Nanobody design against a DUF3168 domain-containing protein

The target is a DUF3168 domain-containing protein from Lactobacillaceae: MYSPNEEIYDFIFAQVKKKYPAFDHPPQKNETVTYPYVVIDDTQSIMTGYKDTTSLRTTLTLHVWGKVNQRKQVTRIVDDLRRLGMNGVRTNHYAWQGRPNEQEQQLLTDTSVPNTVLKHGYLTLVFDLK

The starting nanobody, numbered sequentially like the target, is: DVQLVESGGGLVQAGGSLRVSCAASGRTDKVKSMGWFRQAPGKEREFVAAINLLSGKTYYADSVKGRFTISRDSAKNTVYLQMNSLKPEDTAVYYCAASRLPTVHYGSRGSIYNYWGQGTQVTVSS

Computed backbone of the complex, before any changes:
């Protein structure tokens, strides 16, 4: 059996990587990064029910990291990437319906690294398995 | 719109145990992660533990690993921090925090938390 979550993840990762530096993990200390870059977080799923039926709902969170002077770039990337959840997606073995009204985005300032201020945009994409 | 209320703080002897609780109310359908932070007098607030409510993944500061356990009551919007083998350096005000971000990788970062409680005092006597 093919994993629905692996397929939607790989599809989204490929779409992001076409346009932006992208990682499936936070970059490690030995990895060189170019700002801005995108991290695609792990998939998270719940079963949703309506009218006594259940369906798989999968959330992917995209994190856009920029330097302090890249606030506008981070915002533009988040705005661009939210479009990936607007419509249906067909992967190799599954079909998904995007749920844009369930998506969320925000711009944060991260100071968790000493003497370093980063811009952290995030975006959730939400898909229901058909 | 989300309110967080901590309880269960108190005085305990070193080596003892204490459980603190955080009840969330209001628009809790948007809360995807919850966590605990603490602040000792004259020190910066530091991360203690967090739980991702979608994945169930837990996060712990190195200083508390193996001694503290975060958990959630899924029937209530309440999270718990079980603190065992307490030390005087665990003395602090413990704050509950909640986030709308369902991140798996960044749950220990304070910047992601949208809502904060008033705190509960934990004092560990030597």
């Amino acid at each position: 059996m093919y994993s629905p979550n692996e397929e939607i993840y790989d599809f989204i990762f490929a779409q992001v990587k076409k346009k932006y530096p992208a990682f499936d993990h936070p970059p490690q200390k030995n990895e060189t990064v170019t700002y801005p870059y995108v991290v695609i977080d792990d998939t998270q799923s719940i079963m949703t029910g309506y009218k006594d039926t259940t369906s798989l709902r999968t959330t992917l969170t995209l994190h856009v990291w920029g330097k302090v002077n890249q606030r506008k770039q981070v915002t533009r990337i988040v705005d661009d990437l939210r479009r990936l959840g607007m419509n249906g997606v067909r992967t190799n073995h599954y079909a998904w319906q995007g749920r844009p009204n369930e998506q969320e985005q925000q711009l944060l300032t991260d100071t968790s690294v000493p003497n370093t201020v980063l811009k952290h945009g995030y975006l959730t994409l939400v898909f229901d398995l058909k | 719109d989300v309110q967080l209320v901590e309880s269960g703080g108190g005085l305990v002897q070193a080596g003892g145990s204490l459980r603190v609780s955080c009840a969330a109310s209001g628009r809790t359908d948007k809360v995807k992660s919850m966590g605990w932070f603490r602040q000792a007098p004259g020190k910066e607030r530091e991360f203690v533990a967090a739980i991702n409510l979608l994945s169930g993944k837990t996060y712990y500061a190195d200083s508390v690993k193996g001694r503290f356990t975060i958990s959630r009551d899924s029937a209530k919007n309440t999270v718990y921090l079980q603190m065992n083998s307490l030390k005087p350096e665990d003395t602090a005000v413990y704050y509950c925090a909640a986030s709308r971000l369902p991140t798996v990788h960044y749950g220990s970062r304070g910047s992601i938390y949208n809502y904060w409680g008033q705190g509960t005092q934990v004092t560990v006597s030597s």

All structures and binding effects here are computed predictions, not measurements.

1. Q: Binder H105 lies against target P26 and D41 and hydrogen-bonds to D42, while binder G110 makes no lasting contact. What does H105L/G110A do? A: It is predicted to stabilize the complex and becomes the parent sequence. L105 gives up the D42 bond but keeps the packing and a backbone bond to D41. Leucine may suit the nonpolar proline ring, or A110, still out of contact, may stiffen CDR3.

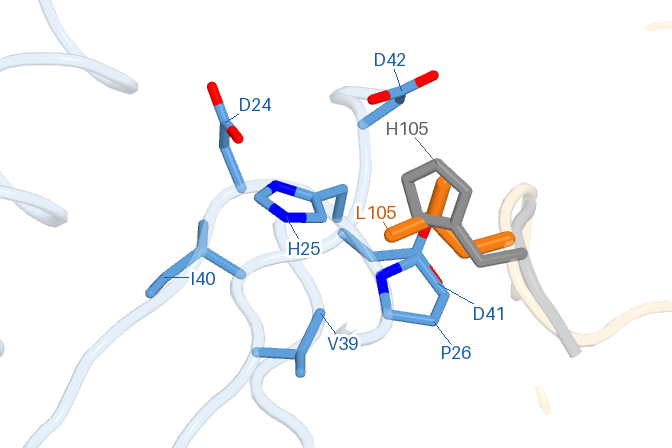
H105L near target P26, D41 and D42, with the old side chain gray, the new one orange and target residues blue. Each close-up shows one of several predicted models, with close polar atoms joined by dashes; only those that persist from model to model count as bonds in the text.

2. Q: Binder N52 hydrogen-bonds to target Q44, Y106 to target W65, and R109 to target S112 while pairing with D110. How does N52D/Y106F/R109T fare? A: Predicted affinity falls. D52 only rests against Q44, F106 packs like tyrosine but lacks its bonding hydroxyl, and T109 hardly reaches its partners. The lost polar contacts probably add up.

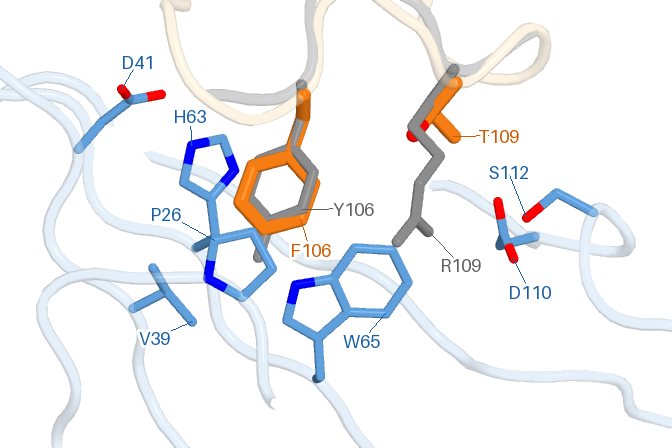
Y106F/R109T with target P26, H63, W65, D110 and S112.

3. Q: In CDR3, R100 forms a salt bridge with target E104 and T103 hydrogen-bonds to target D41. What follows from R100I/T103S? A: The modelled interface deteriorates. S103 keeps its bond, but I100 cannot pair with E104, and binder V104 loses its hold on target D41, D42 and Q44. Either substitution could be responsible.

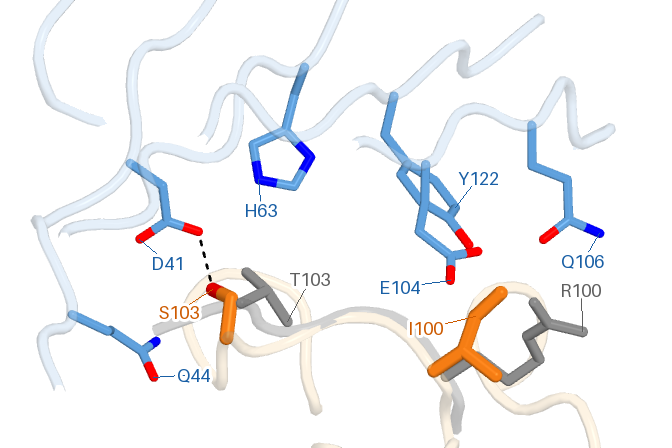
R100I/T103S with target D41, E104, Q106 and Y122.

4. Q: Binder L105 sits against target P26 and D41, and R109 engages target D110 and S112. What about L105H/R109K? A: This design is predicted to bind more weakly. H105 keeps leucine's contacts, K109 keeps arginine's and adds target W65, and binder K30 pairs with target E104. The contacts do not explain the decline.

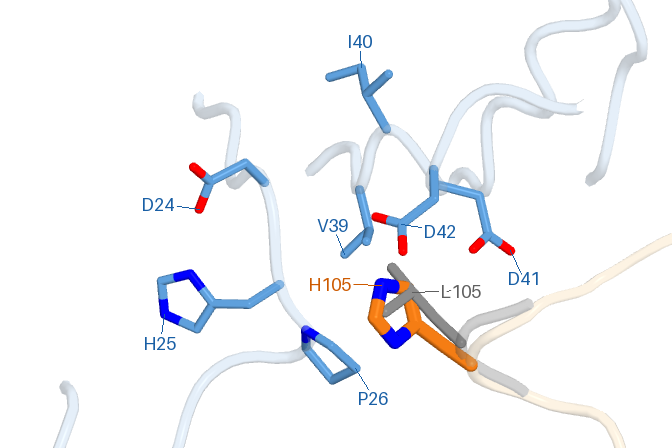
L105H beside target P26, D41 and D42.

5. Q: In CDR2, N52 hydrogen-bonds to target Q44 and S55 only grazes it. What is the effect of N52Y/S55Q? A: The pair is predicted to destabilize the complex. Both new side chains lean on Q44, and Q55 bonds to the backbone of target S45, but the bond from position 52 disappears. Larger residues may crowd this spot.

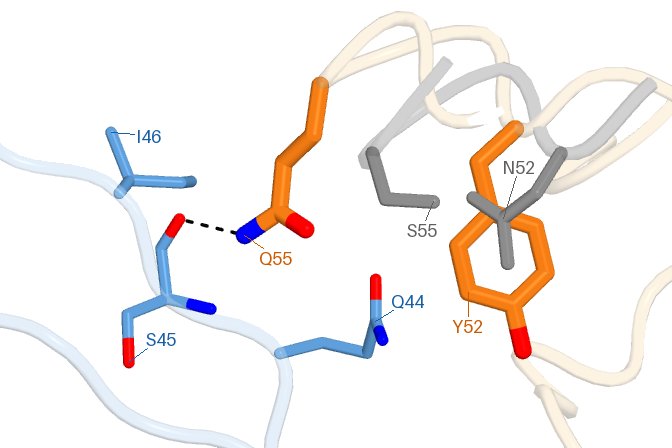
N52Y/S55Q with target Q44, S45 and I46.

6. Q: Binder L54 rests on target Q44, and L101 on target H63 and Y122. How does L54R/L101F compare? A: Predicted affinity falls sharply. R54 shifts to target I46, F101 trades H63 for target Q106, and binder V104 leaves Q44. The bulkier residues may not fit where the leucines sat.

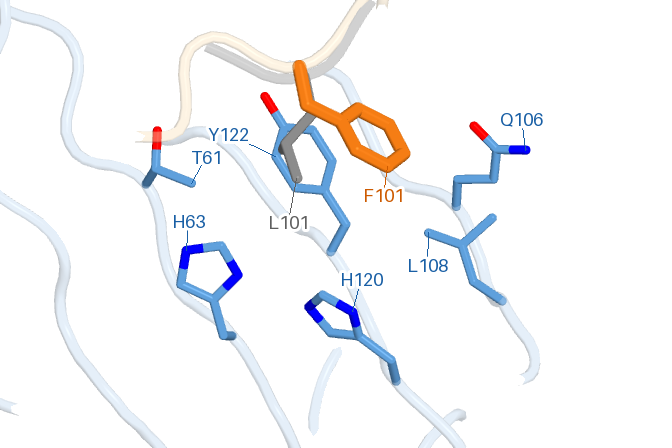
L101F with target H63, Q106 and Y122.

7. Q: Binder R100 pairs with target E104, Y106 contacts target P26, V39, H63 and W65, and N114 brushes target Q106. What comes of R100L/Y106W/N114S? A: The design is far less likely to bind, by the model. No reliable binding arrangement emerges, so there are no new contacts to interpret and no single substitution to blame.

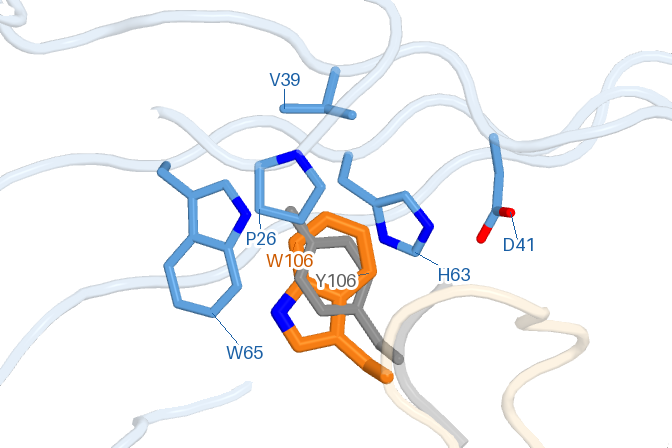
Y106W with target P26, V39, H63 and W65.

8. Q: Binder S55 makes only glancing contact with target Q44. What does S55D do alone? A: The modelled interface deteriorates greatly. D55 also scarcely meets Q44, while binder N52 and V104 lose their contacts with it. In this parent sequence, the aspartate seems to disturb its neighbors.

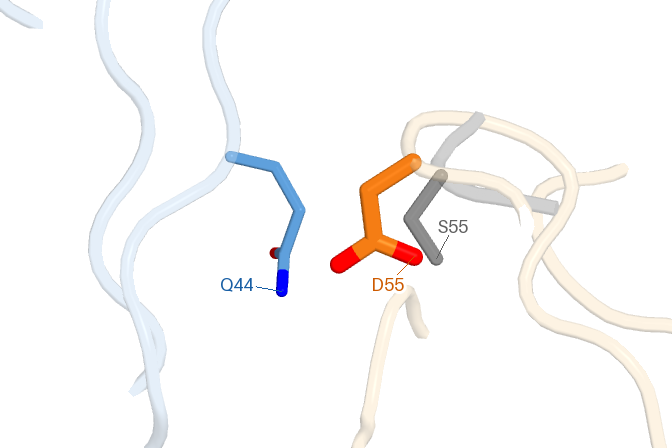
S55D beside target Q44.

9. Q: Binder Y106 nestles among target P26, V39, H63 and W65, hydrogen-bonding to the last. What happens with Y106W alone? A: It is predicted to bind much more weakly. W106 touches the same residues but bonds to H63 instead, and binder V104 comes away from target D41, D42 and Q44. The larger ring probably displaces the loop.

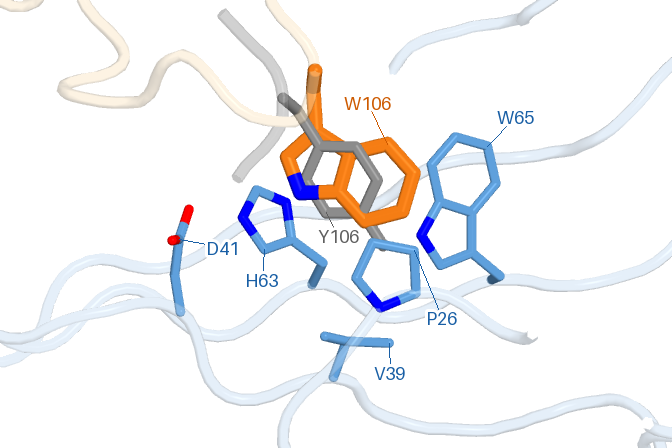
Y106W among target P26, V39, H63 and W65.

10. Q: Binder V104 lies on target D42 and Q44 with a backbone bond to D41, and Y106 occupies the patch between target P26 and W65. How does V104T/Y106E fare? A: It is predicted to destabilize the complex severely. T104 adds hydrogen bonds to D41 and D42, but E106 loses P26 and V39, though it still bonds to W65. Extra polar contacts apparently cannot replace the nonpolar packing.

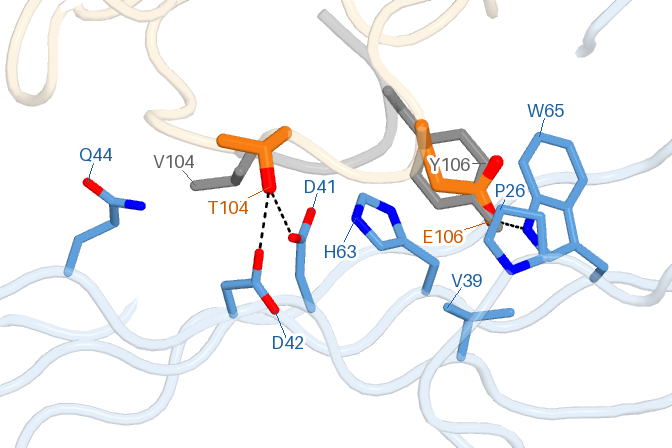
V104T/Y106E with target P26, V39, D41, D42 and W65.

11. Q: Binder L105 meets target P26 and D41, close to the acidic D42. What does L105R bring? A: Predicted affinity drops steeply. R105 keeps those contacts and adds a salt bridge to D42 and a bond to the backbone of target D24, so the contacts offer no explanation. Desolvating and immobilizing an arginine may cost more than these bonds repay.

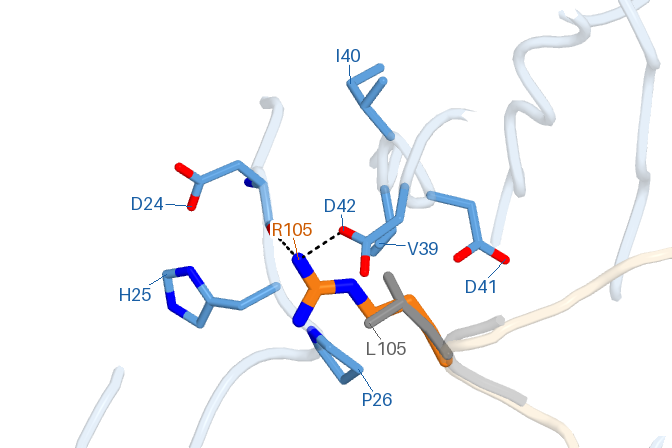
L105R with target D24, P26, D41 and D42.

12. Q: Binder N52 hydrogen-bonds to target Q44. What is the result of N52A? A: The modelled interface improves, and this becomes the parent sequence. A52 has little contact with Q44, but binder S55 now bonds to it through both backbone and side chain, and L54 reaches target T59. The small residue probably lets CDR2 settle closer.

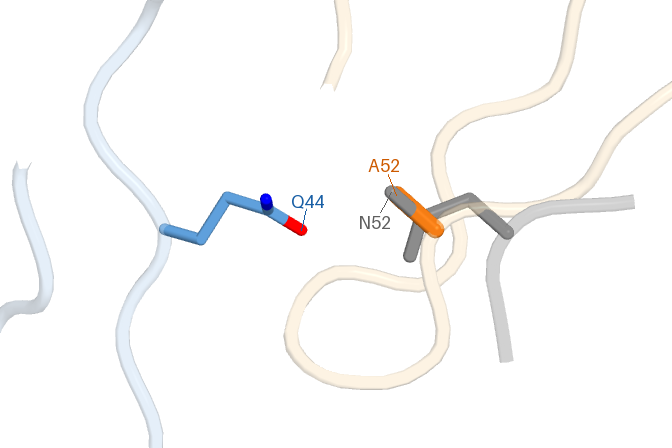
N52A beside target Q44.

13. Q: Binder R100 now only skims target E104 and Y122, while T103 hydrogen-bonds to target D41. What about R100K/T103R? A: By the model, binding becomes far less likely, and the nanobody cannot be placed with confidence. Arginine may be too long for the space at 103, though its effect is not isolated.

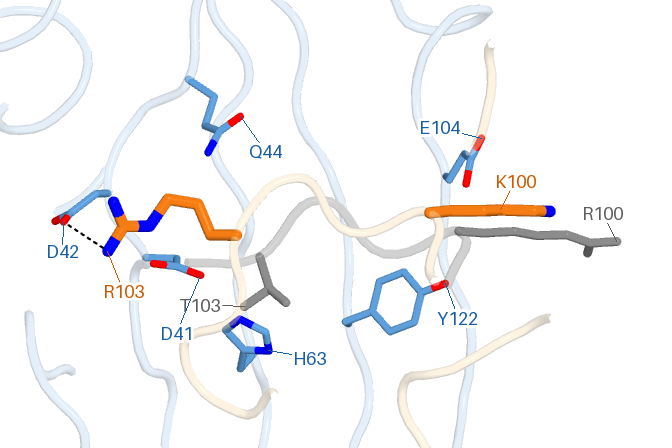
R100K/T103R with target D41, E104 and Y122.

14. Q: Binder A52 grazes target Q44, L101 lies on target H63 and Y122, and I112 on target L108. What does A52H/L101F/I112Q do? A: The design is predicted to bind far more weakly. H52 presses on Q44 as binder L54 and S55 lose contacts there. F101 again leaves H63, and Q112 swaps L108 for bonds to target H120 and Y122. Crowding and lost hydrophobic packing may both contribute.

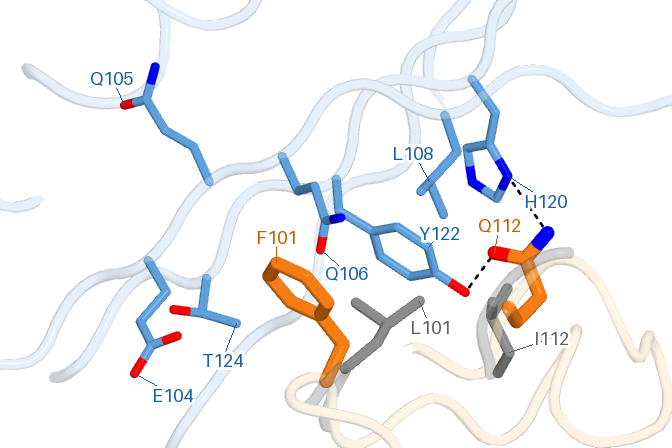
L101F/I112Q with target Q106, L108, H120 and Y122.

15. Q: Binder Y106 and R109 both touch target W65, and R109 also engages target D110 and S112. What if their side chains are exchanged in Y106R/R109Y? A: Predicted affinity plummets, with no dependable model of the complex. The ring and the positive charge probably each need their own place.

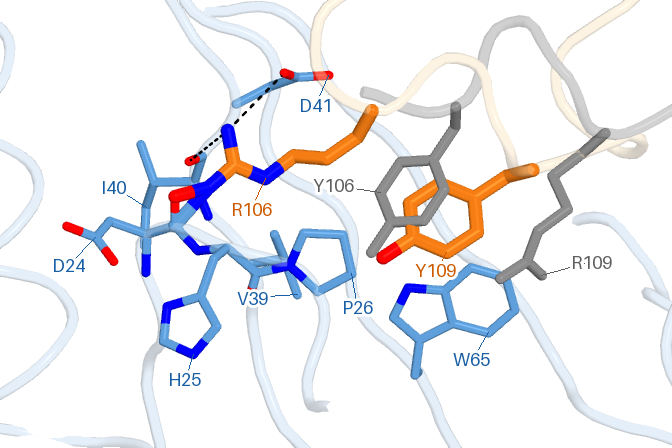
Y106R/R109Y with target P26, V39, D41 and W65.

16. Q: Binder L54 contacts target Q44 and T59, and Y106 spans target P26, V39, H63 and W65. How does L54M/Y106N compare? A: It is much less likely to bind, by the model, which finds no convincing placement. Losing the aromatic ring is the more drastic change and the likelier cause, although M54 is not tested alone.

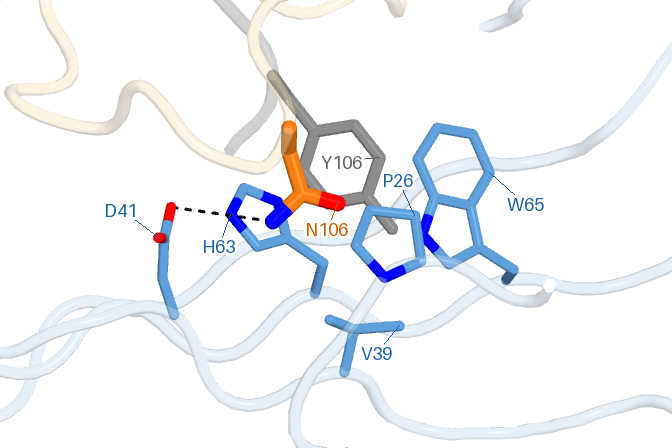
Y106N with target P26, V39, H63 and W65.

17. Q: Binder S55 hydrogen-bonds to target Q44, G107 has no stable contact, and R109 engages target W65, D110 and S112. What follows from S55D/G107A/R109K? A: Predicted affinity rises, giving a new parent sequence. D55 keeps a bond to Q44, K109 retains arginine's partners, and A107 stays out of contact. Binder K30 pairs with target E104, and L54 moves from target T59 to I46. Unlike in trial 8, D55 has A52 nearby, which may give it room, and A107 may stiffen CDR3, but no substitution can be credited alone.

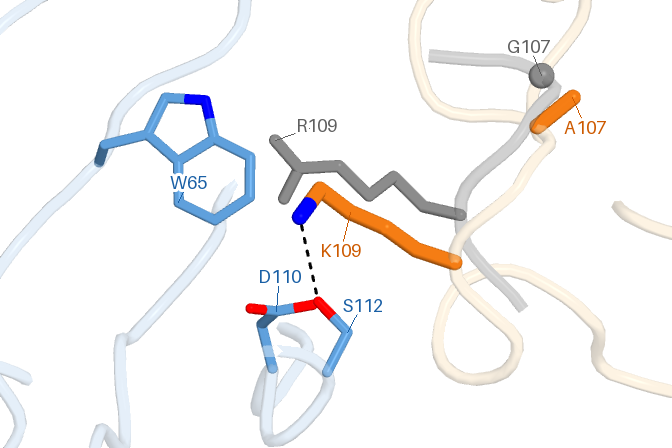
G107A/R109K with target W65, D110 and S112.

18. Q: Binder Y106 now touches target P26, H63, W65 and H120. What does Y106E do alone? A: It is predicted to destabilize the complex strongly. E106 still bonds to W65 but loses P26 and H120, and binder L101 leaves H63. The hydrogen bond seems insufficient without the ring, and a charge probably suits this largely nonpolar patch poorly.

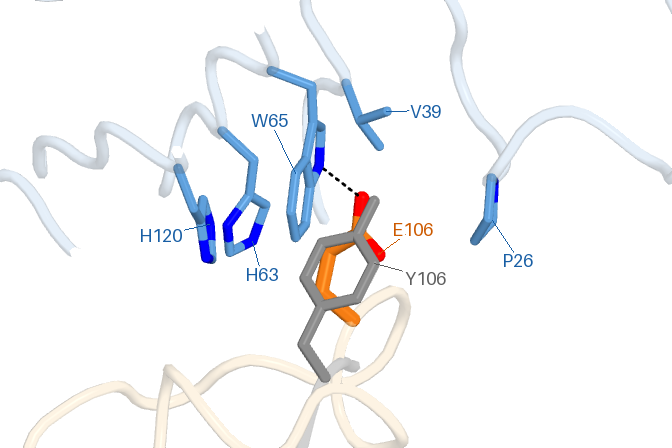
Y106E with target P26, H63, W65 and H120.

The best design comes from trial 17 and carries N52A/S55D/H105L/G107A/R109K/G110A. It has a confidently modelled interface and is predicted to bind far more tightly than the starting nanobody: DVQLVESGGGLVQAGGSLRVSCAASGRTDKVKSMGWFRQAPGKEREFVAAIALLDGKTYYADSVKGRFTISRDSAKNTVYLQMNSLKPEDTAVYYCAASRLPTVLYASKASIYNYWGQGTQVTVSS

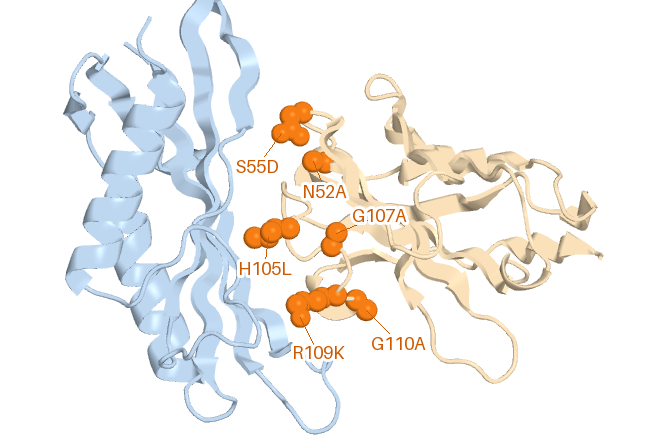
The final complex, with the target pale blue, the binder pale orange and side chains that differ from the start as orange spheres.

What does this target want from a binder? The predictions favor a CDR3 built around tyrosine at 106, whose ring meets target P26, H63 and W65 and whose hydroxyl bonds to W65. Every design replacing it ranks lower. They also favor leucine at 101 against target H63 and Y122, leucine at 105 against target P26, and isoleucine at 112 against target L108. Binder P102 and T103 supply hydrogen bonds to target Q44 and D41.

Around this core, the best model places binder lysines 30, 57 and 109 opposite target E104, D42 and D110, and alanines replace the glycines at 107 and 110. In CDR2, the predictions favor a small residue at 52, leucine at 54 and a short hydrogen-bonding side chain at 55, with aspartate there appearing in a better design only alongside A52, A107 and K109. They argue against extra bulk at 52, 101 or 106, a charge at 105 or 106, and assuming that more polar contacts make a better interface.